The target is a MoaD family protein from Eubacteriales, and the sequence used may be just one domain of it. The binder is an 88-residue minibinder.

Target sequence: MRNSRSWVCKMPRGGWLGMMGLNEGKDSMVTISVVFQGNYRLLTGQGRVEIQLPQGSSVNDLIAYLADRYGGDLRDQLIDPGTGKVWSLMALAVNGKILNSVEKFSLILKTGDEVLFLPPALGG

Starting binder sequence: PSAKEKKALKKLQKDAVKLAKKMMKKLGDNPTVKEYVKALKKNHKKIKKLVKKYGLDPNKKYSFRGEGAAFEVQPPENPDAYYESLLQ

Modelled complex:
């Protein structure tokens, strides 16, 4: 029967992982830099984090990912539980430009994009 | 909270939402982070004045859900440093 030692030896020799096309996932993913400011920093315990999402992901998809990853109070800050959608007065920046309405959150993200979560106009 | 405090909080929430909508409309399309933070600082001062106007404690944290937003009203300990940090 197989044991942990035989698994380790097989993987470095380009076995099953090589035949499965391991690099496929990297070519289909985008890497997004997310910056948390204000209360978002407190809720996540992080100032900046790198996030990988499938190619073709939008700002909405990023928010859904973050809500799921951090859960709890961050999810409540991002998602209106009554509609299941992002709060209608939410704003954030992509590459230094504020998306000032949620209709703009369908914007498709690409590797190297920076998404900045800022305190809302309603309060800090 | 008391019934009086609940009434005051509802007024605060409605007025804060109104101020936020006005701020975002005035900023227009695709404002910079710097423009947003400048407007944010000004708008939060207006909200702090509303907290006092409605007889609420300006040093207390208040949390709101509904009317298109989730937000907290809480004064920053050092306002100038706080808003400057948002530009980093």
């Amino acid at each position: 029967m197989r044991n942990s030692r035989s698994w380790v030896c097989k993987m470095p020799r380009g076995g099953w992982l090589g035949m499965m096309g391991l690099n496929e996932g990297k070519d289909s993913m985008v890497t997004i830099s997310v910056v948390f400011q204000g209360n978002y920093r407190l809720l996540t315990g992080q100032g900046r984090v790198e996030i990988q999402l499938p190619q073709g992901s939008s700002v909405n998809d990023l928010i859904a990912y973050l809500a799921d990853r951090y859960g709890g109070d961050l999810r409540d800050q991002l998602i209106d539980p009554g509609t299941g959608k992002v709060w209608s007065l939410m704003a954030l920046a992509v590459n230094g430009k504020i998306l000032n309405s949620v209709e703009k959150f369908s914007l498709i993200l690409k590797t190297g994009d920076e998404v900045l979560f800022l305190p809302p106009a309603l309060g800090g | 909270p008391s019934a009086k405090e609940k009434k005051a909080l509802k007024k605060l929430q409605k007025d804060a939402v109104k101020l936020a909508k006005k701020m975002m409309k005035k900023l227009g399309d695709n404002p910079t982070v710097k423009e947003y933070v400048k407007a944010l600082k000004k708008n939060h001062k207006k909200i702090k004045k509303l907290v006092k106007k409605y007889g609420l404690d300006p040093n207390k944290k208040y949390s709101f859900r509904g009317e298109g937003a989730a937000f907290e009203v809480q004064p920053p300990e050092n306002p100038d440093a706080y808003y400057e940090s948002l530009l980093q």

The target's site is made largely of loops, including the stretch from W87 to M90, the stretch from G96 to N100, and the tail from P119 to G124. Strand residues Q37, L116 and L118 and helix residues D76, Q77 and K104 also contribute.

All structures and effects on binding here are computed estimates, untested by experiment. Mutations are always in the binder, and each design is built on and compared with the current lead, which at first is the starting sequence.

What does A69S do? In the binder's second strand, A69 rests against target L89 and L122. The design is level with the current lead in silico and is not kept. Serine only grazes target W87, P120 and L122, so this position seems to tolerate a small polar group and looser packing.

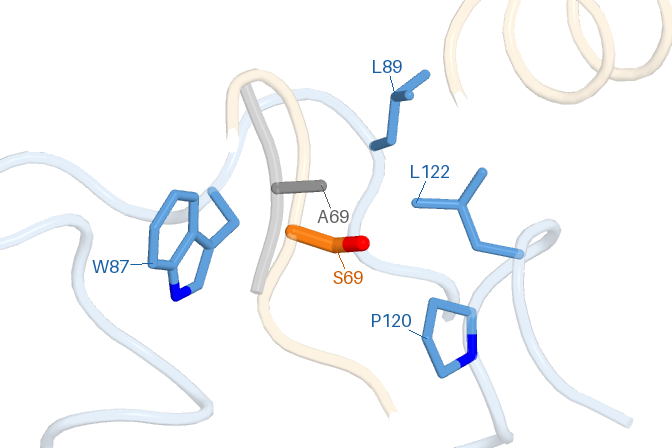
A69S is shown near target W87, L89, P120 and L122, with the old side chain gray, the new one orange and the target's residues blue. In every panel, a dashed line is a polar contact in that particular model; the text follows the consensus of the predictions, so the two can differ.

How does A16L+L86T fare? Binder A16, in the first helix, just reaches target L122, while L86, in the third, lies against target Q37, L118 and P119. The pair underperforms in silico and is dropped. Leucine at 16 meets target L122, as binder V17 loses that contact, and threonine at 86 no longer reaches target P119. Less nonpolar cover there could be the cost, but the two mutations cannot be separated.

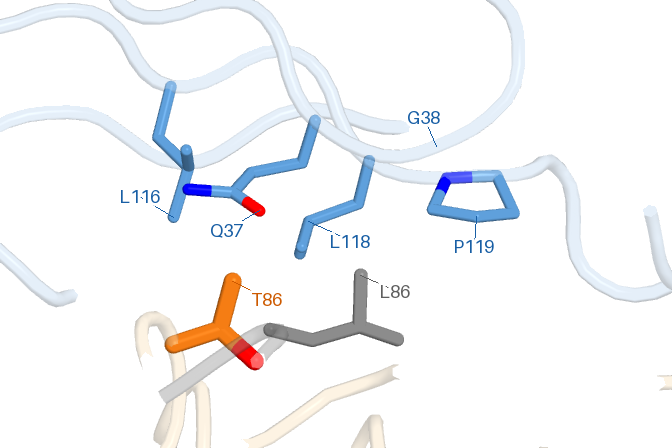
L86T is shown with target Q37, L118 and P119.

What happens with V33Q+Q88S? Binder V33, in the second helix, contacts target G96 and L116 and makes a backbone hydrogen bond with that glycine. Q88, at the binder's end, skims target Q37. In silico this design underperforms, so the current lead stays. Glutamine at 33 keeps only faint contacts and loses the backbone bond, and serine at 88 has no stable partner. A long polar side chain may suit the nonpolar patch around target L116 poorly, though either mutation could contribute.

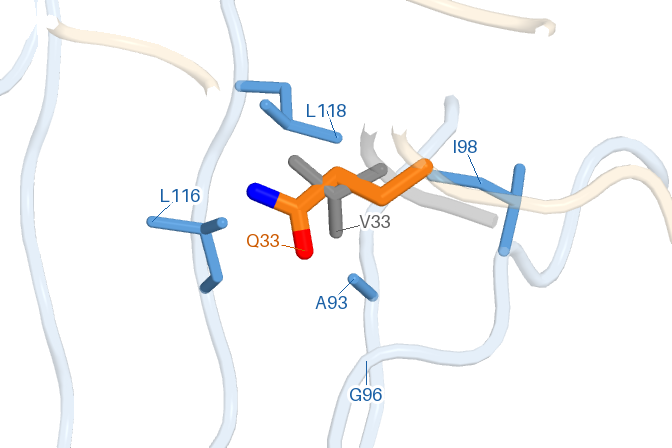
V33Q is shown with target G96, I98 and L116.

What follows from G66P+A70G? Binder G66, in the first strand, brushes target W87. A70, in the second, leans on the same tryptophan and hydrogen-bonds through its backbone to target Q77. The combination underperforms in silico and is set aside. Proline reaches target L122, while glycine keeps the bond to Q77 but loses W87. Stiffening one strand and loosening the other may shift the binder, whose V17 and K21 also lose their contacts.

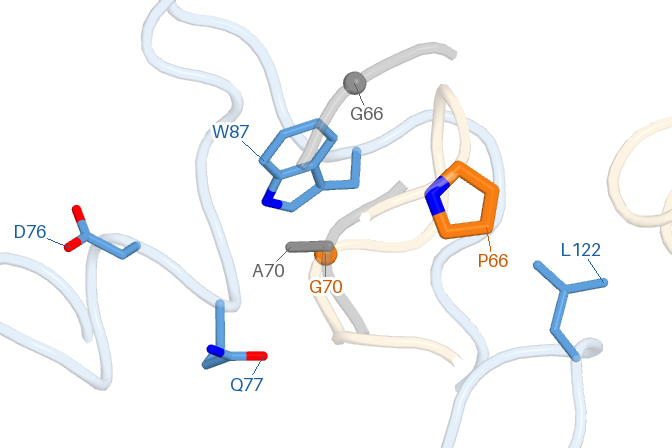
A70G and G66P are shown with target D76, Q77, W87 and L122.

And A70N on its own? It replaces the binder methyl group beside target W87, at the residue whose backbone bonds to target Q77. The result is an in silico tie, and alanine stays. Asparagine preserves both interactions and adds a hydrogen bond to the backbone of target D76. The new bond may only repay the cost of taking a polar group out of water.

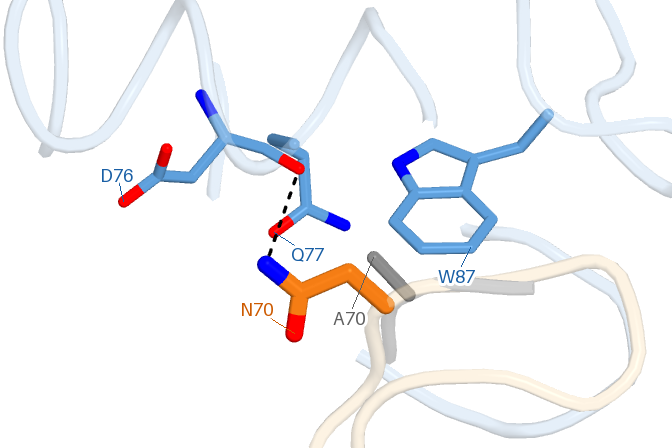
A70N is shown with target D76, Q77 and W87.

How about A70P+P79D? Binder A70 again starts against target Q77 and W87, whereas P79, in the third helix, has no lasting contact with the target. Performance in silico is essentially unchanged, and neither mutation is adopted. Proline lies against both target residues but lacks the backbone hydrogen bond, and aspartate at 79 finds no partner. That bond appears dispensable, at least in this combination.

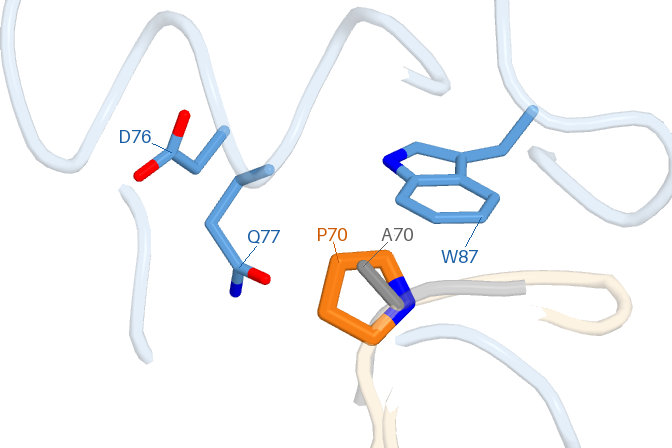
A70P is shown with target D76, Q77 and W87.

What is the effect of A20P+D29Q? Binder A20, in the first helix, sits against target A121 and L122, and loop residue D29 forms a salt bridge with target K104. The current lead outperforms this design in silico and remains in place. Proline adds contact with target L89, glutamine reduces the salt bridge to a hydrogen bond, and binder V33 loses its backbone bond to target G96. Either a helix distorted by proline or the missing charge could account for the result.

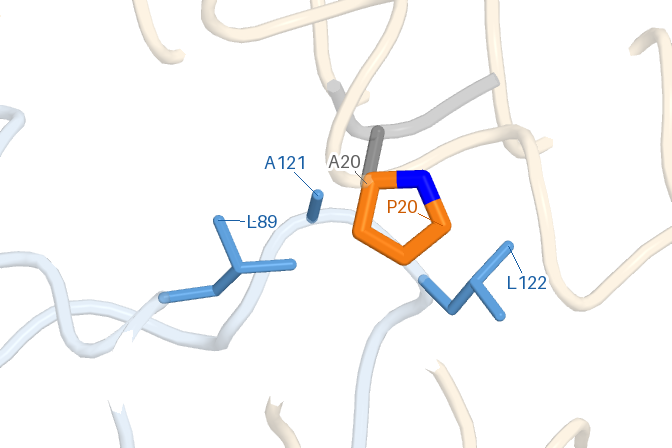
A20P is shown with target L89, A121 and L122.

What does H44R+A70N bring? Binder H44, in the second helix, touches target G123 and hydrogen-bonds to the backbone of target P120 and G123. A70 has its contacts with target Q77 and W87. The design matches the current lead in silico and is not carried forward. Arginine retains only the bond to G123, and asparagine again reaches the backbone of target D76. Since A70N alone was neutral, histidine's other contacts probably matter little.

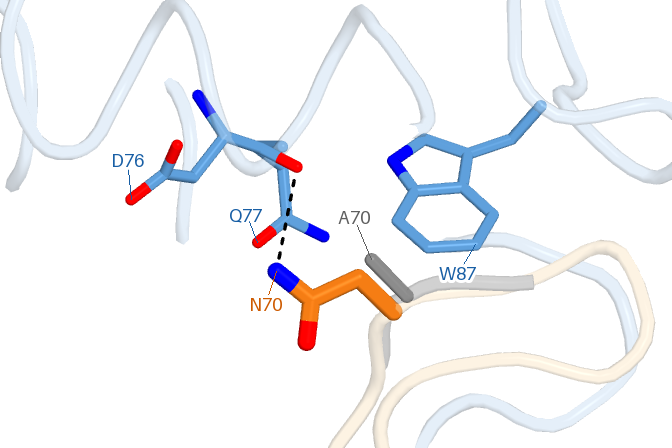
A70N is shown with target D76, Q77 and W87.

How does F71Y+P76Y compare? Binder F71, in the second strand, lies against target L122, and loop residue P76 makes no persistent target contact. This design outperforms the current lead in silico and takes its place. Tyrosine at 71 keeps the contact with L122, and tyrosine at 76 lightly meets target G124. Binder Y82 gains a hydrogen bond to the backbone of that glycine and A69 meets target P120, while H44 and I47 lose contacts. A better seating of the target's tail is a plausible reason, but neither mutation can take the credit alone.

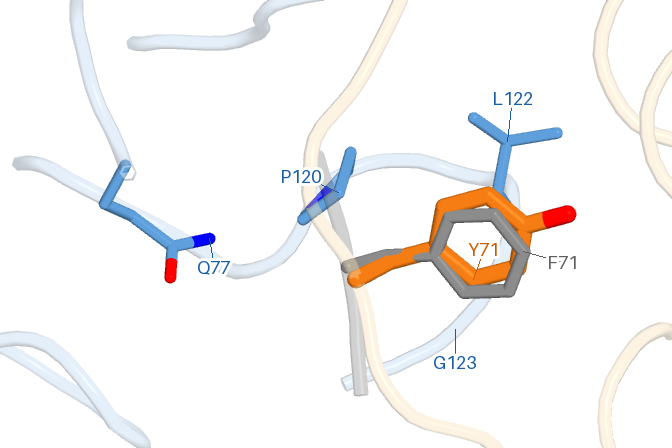
F71Y is shown with target Q77, P120, L122 and G123.

What comes of V33K+G68V? Binder V33 contacts target L116 and pairs backbones with target G96, and loop residue G68 pairs backbones with target S88 and L89. The design underperforms by a wide margin in silico and is discarded. Lysine keeps only the contact with L116. Valine presses against target L89, P120 and L122, but the backbone bonds at both positions are gone. Added bulk probably keeps the main chains apart, with each mutation's share unknown.

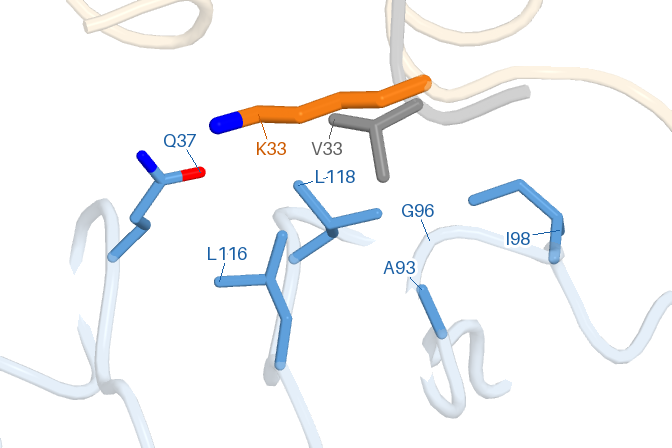
V33K is shown with target G96, I98, L116 and L118.

What about Q88S alone? The binder's last residue has only a glancing contact with target Q37. The mutation is neutral in silico and is left out. Serine touches Q37 just as lightly. This suggests that V33Q caused the earlier setback with V33Q+Q88S, although that design was built on a different lead.

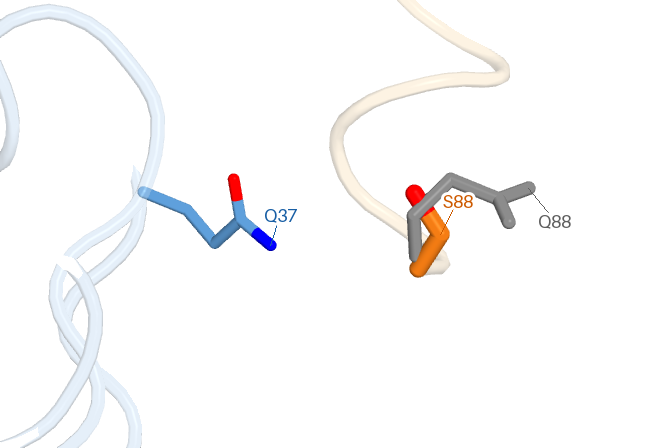
Q88S is shown with target Q37.

What does L86V change? In the current lead, binder L86 lies against target Q37 and P119. Valine underperforms sharply in silico, so leucine stays. The same target residues remain in contact, and small shifts elsewhere do little to explain so large a drop. Valine is shorter and branches next to the backbone, which may fit both the helix and this surface less well.

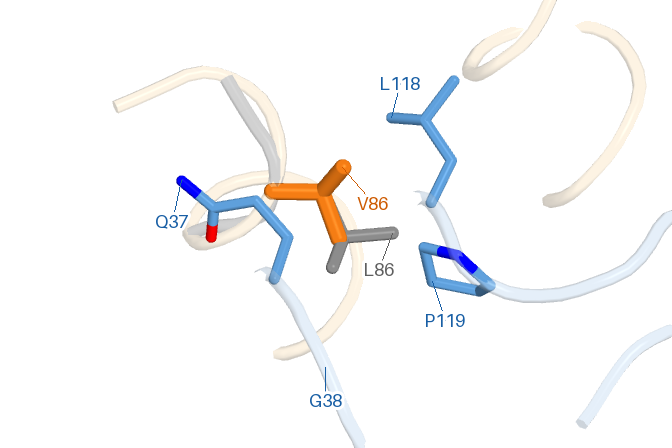
L86V is shown with target Q37, G38, L118 and P119.

How does A70L perform? Binder A70 now nestles against target Q77 and W87, still with its backbone bond to Q77. In silico the design underperforms and goes no further. Leucine touches target D76, Q77 and W87, but the bond is lost, as is the backbone pairing of binder E72 with target G124. Proline gave up the Q77 bond without apparent cost, so the likelier cause is a bulky nonpolar side chain displacing the strand.

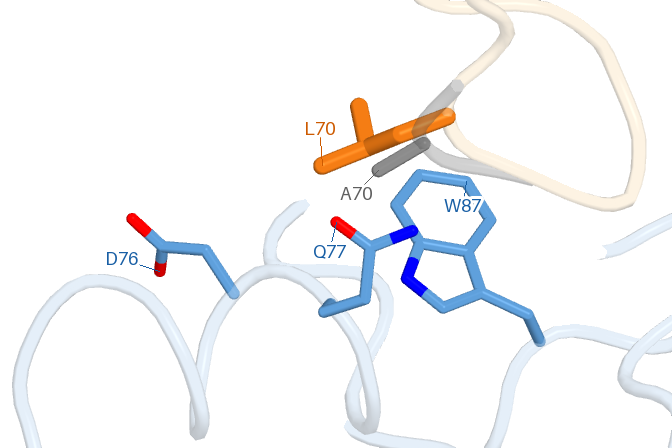
A70L is shown with target D76, Q77 and W87.

What happens with Y36M? Binder Y36, in the second helix, lies against target A91, I98 and L118 and hydrogen-bonds to the backbone of target P119 and A121. The design heavily underperforms in silico and is not retained. Methionine touches only I98, and binder P31 and V33 lose their backbone bonds with target I98 and G96. Tyrosine seems to anchor this region by combining a ring for the nonpolar surface with a hydroxyl for the tail's backbone.

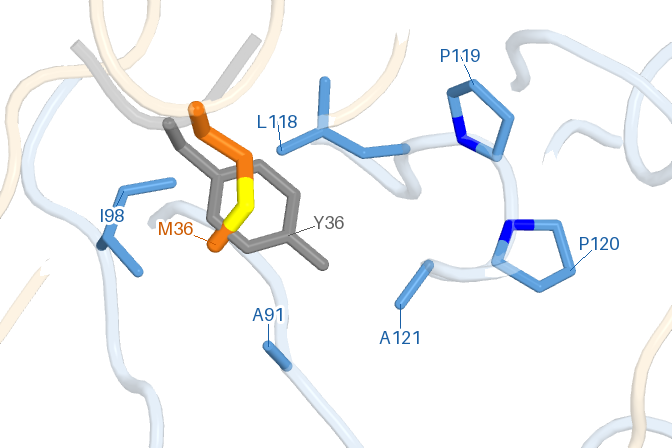
Y36M is shown with target A91, I98, L118, P119 and A121.

What does V73G do? Binder V73, in the second strand, is only marginally in touch with target L122. The current lead outperforms the glycine design in silico and stays. Glycine skims target G123 and G124, and neighbouring binder E72 loses its backbone bond with G124. Valine favors strands, so its role may be to hold the binder's shape.

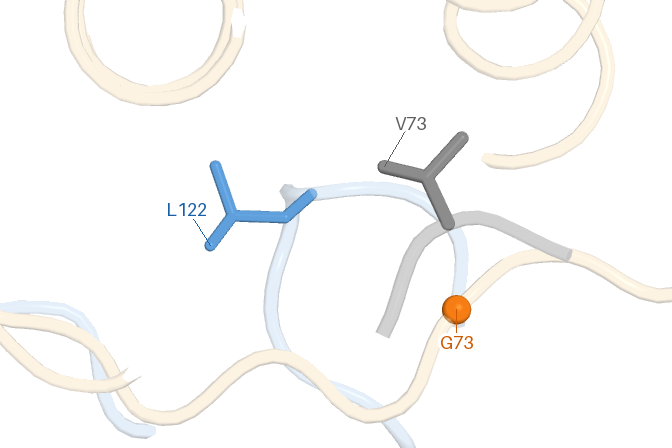
V73G is shown with target L122.

How does A20N+Y36N turn out? Binder A20 contacts target A121 and L122, while Y36 spans target A91, I98 and L118 and bonds to the tail's backbone. The pair underperforms severely in silico and is dropped. Asparagine at 20 keeps only target A121, and asparagine at 36 only target I98. Given the Y36M result, losing tyrosine could be enough to explain this, leaving the effect of A20N unresolved.

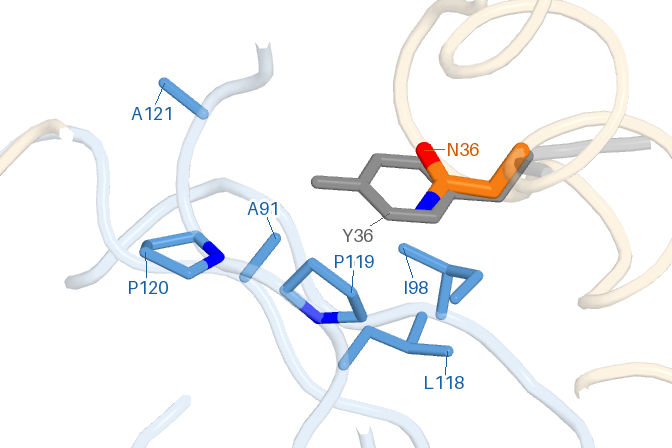
Y36N is shown with target A91, I98, L118, P119 and A121.

What is the effect of A16I? Binder A16, in the first helix, makes only slight contact with target L122. The design outperforms in silico and becomes the current lead. Isoleucine settles against L122 as binder V17 loses that contact, and binder Y71 gains contact with target G123. A larger nonpolar side chain probably covers the target leucine better. A16L reached it too, but was paired with L86T, which may have masked any benefit.

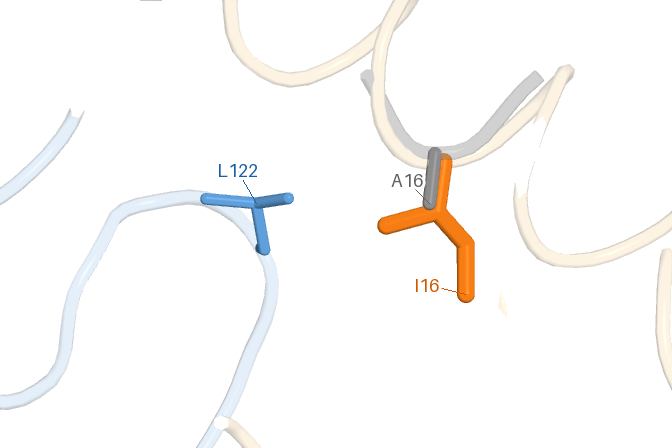
A16I is shown with target L122.

What does L86I do? Binder L86 still rests on target Q37 and P119. Its isomer underperforms in silico, and leucine is retained. Isoleucine touches the same residues, while binder Y71 loses target G123, which is little to explain the result. Threonine, valine and isoleucine all branch next to the backbone, so shape or helix preference may matter here beyond size.

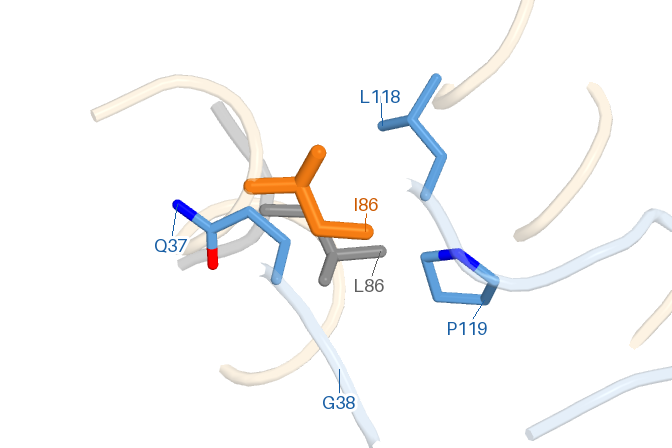
L86I is shown with target Q37, G38, L118 and P119.

Which design is best overall? It carries A16I+F71Y+P76Y, far outperforms the starting binder in silico, and has a confidently predicted interface.

Final binder sequence: PSAKEKKALKKLQKDIVKLAKKMMKKLGDNPTVKEYVKALKKNHKKIKKLVKKYGLDPNKKYSFRGEGAAYEVQPYENPDAYYESLLQ

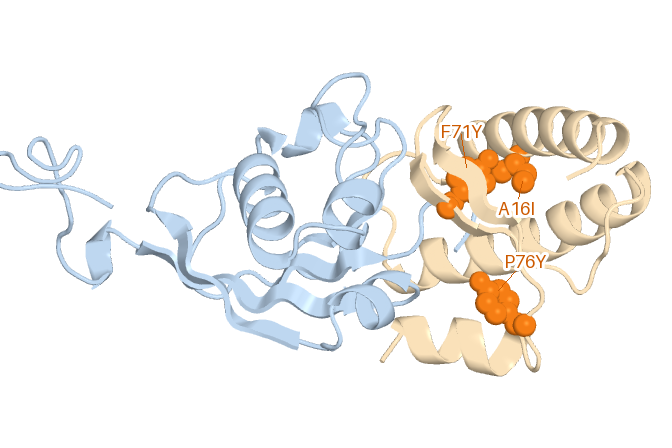
The whole final complex is shown with the target pale blue, the binder pale orange and the side chains that differ from the start as orange spheres.

What does this target want from a binder? The predictions favor nonpolar cover for target L122, supplied by binder I16, A20 and Y71, with the tyrosines at 71 and 76 supported only as a pair. They strongly favor tyrosine at binder position 36, filling the surface of target A91, I98 and L118 while bonding to the tail's backbone, and leucine at 86, against target Q37 and P119.

The models also favor keeping the backbone pairings of binder P31, V33, G68 and E72 with target I98, G96, S88 and L89, and G124, respectively. That points to a compact nonpolar residue at 33, glycine at 68 and a strand former such as valine at 73. The salt bridge from binder D29 to target K104 and the alanine at 20 look worth keeping, though neither was changed alone.

Binder positions 44, 69, 79 and 88 appear tolerant of the changes tried, and 70 accepts modest side chains. The predictions argue against leucine at 70, glycine at 73, long polar residues at 33, branching next to the backbone at 86, and giving up the tyrosine at 36.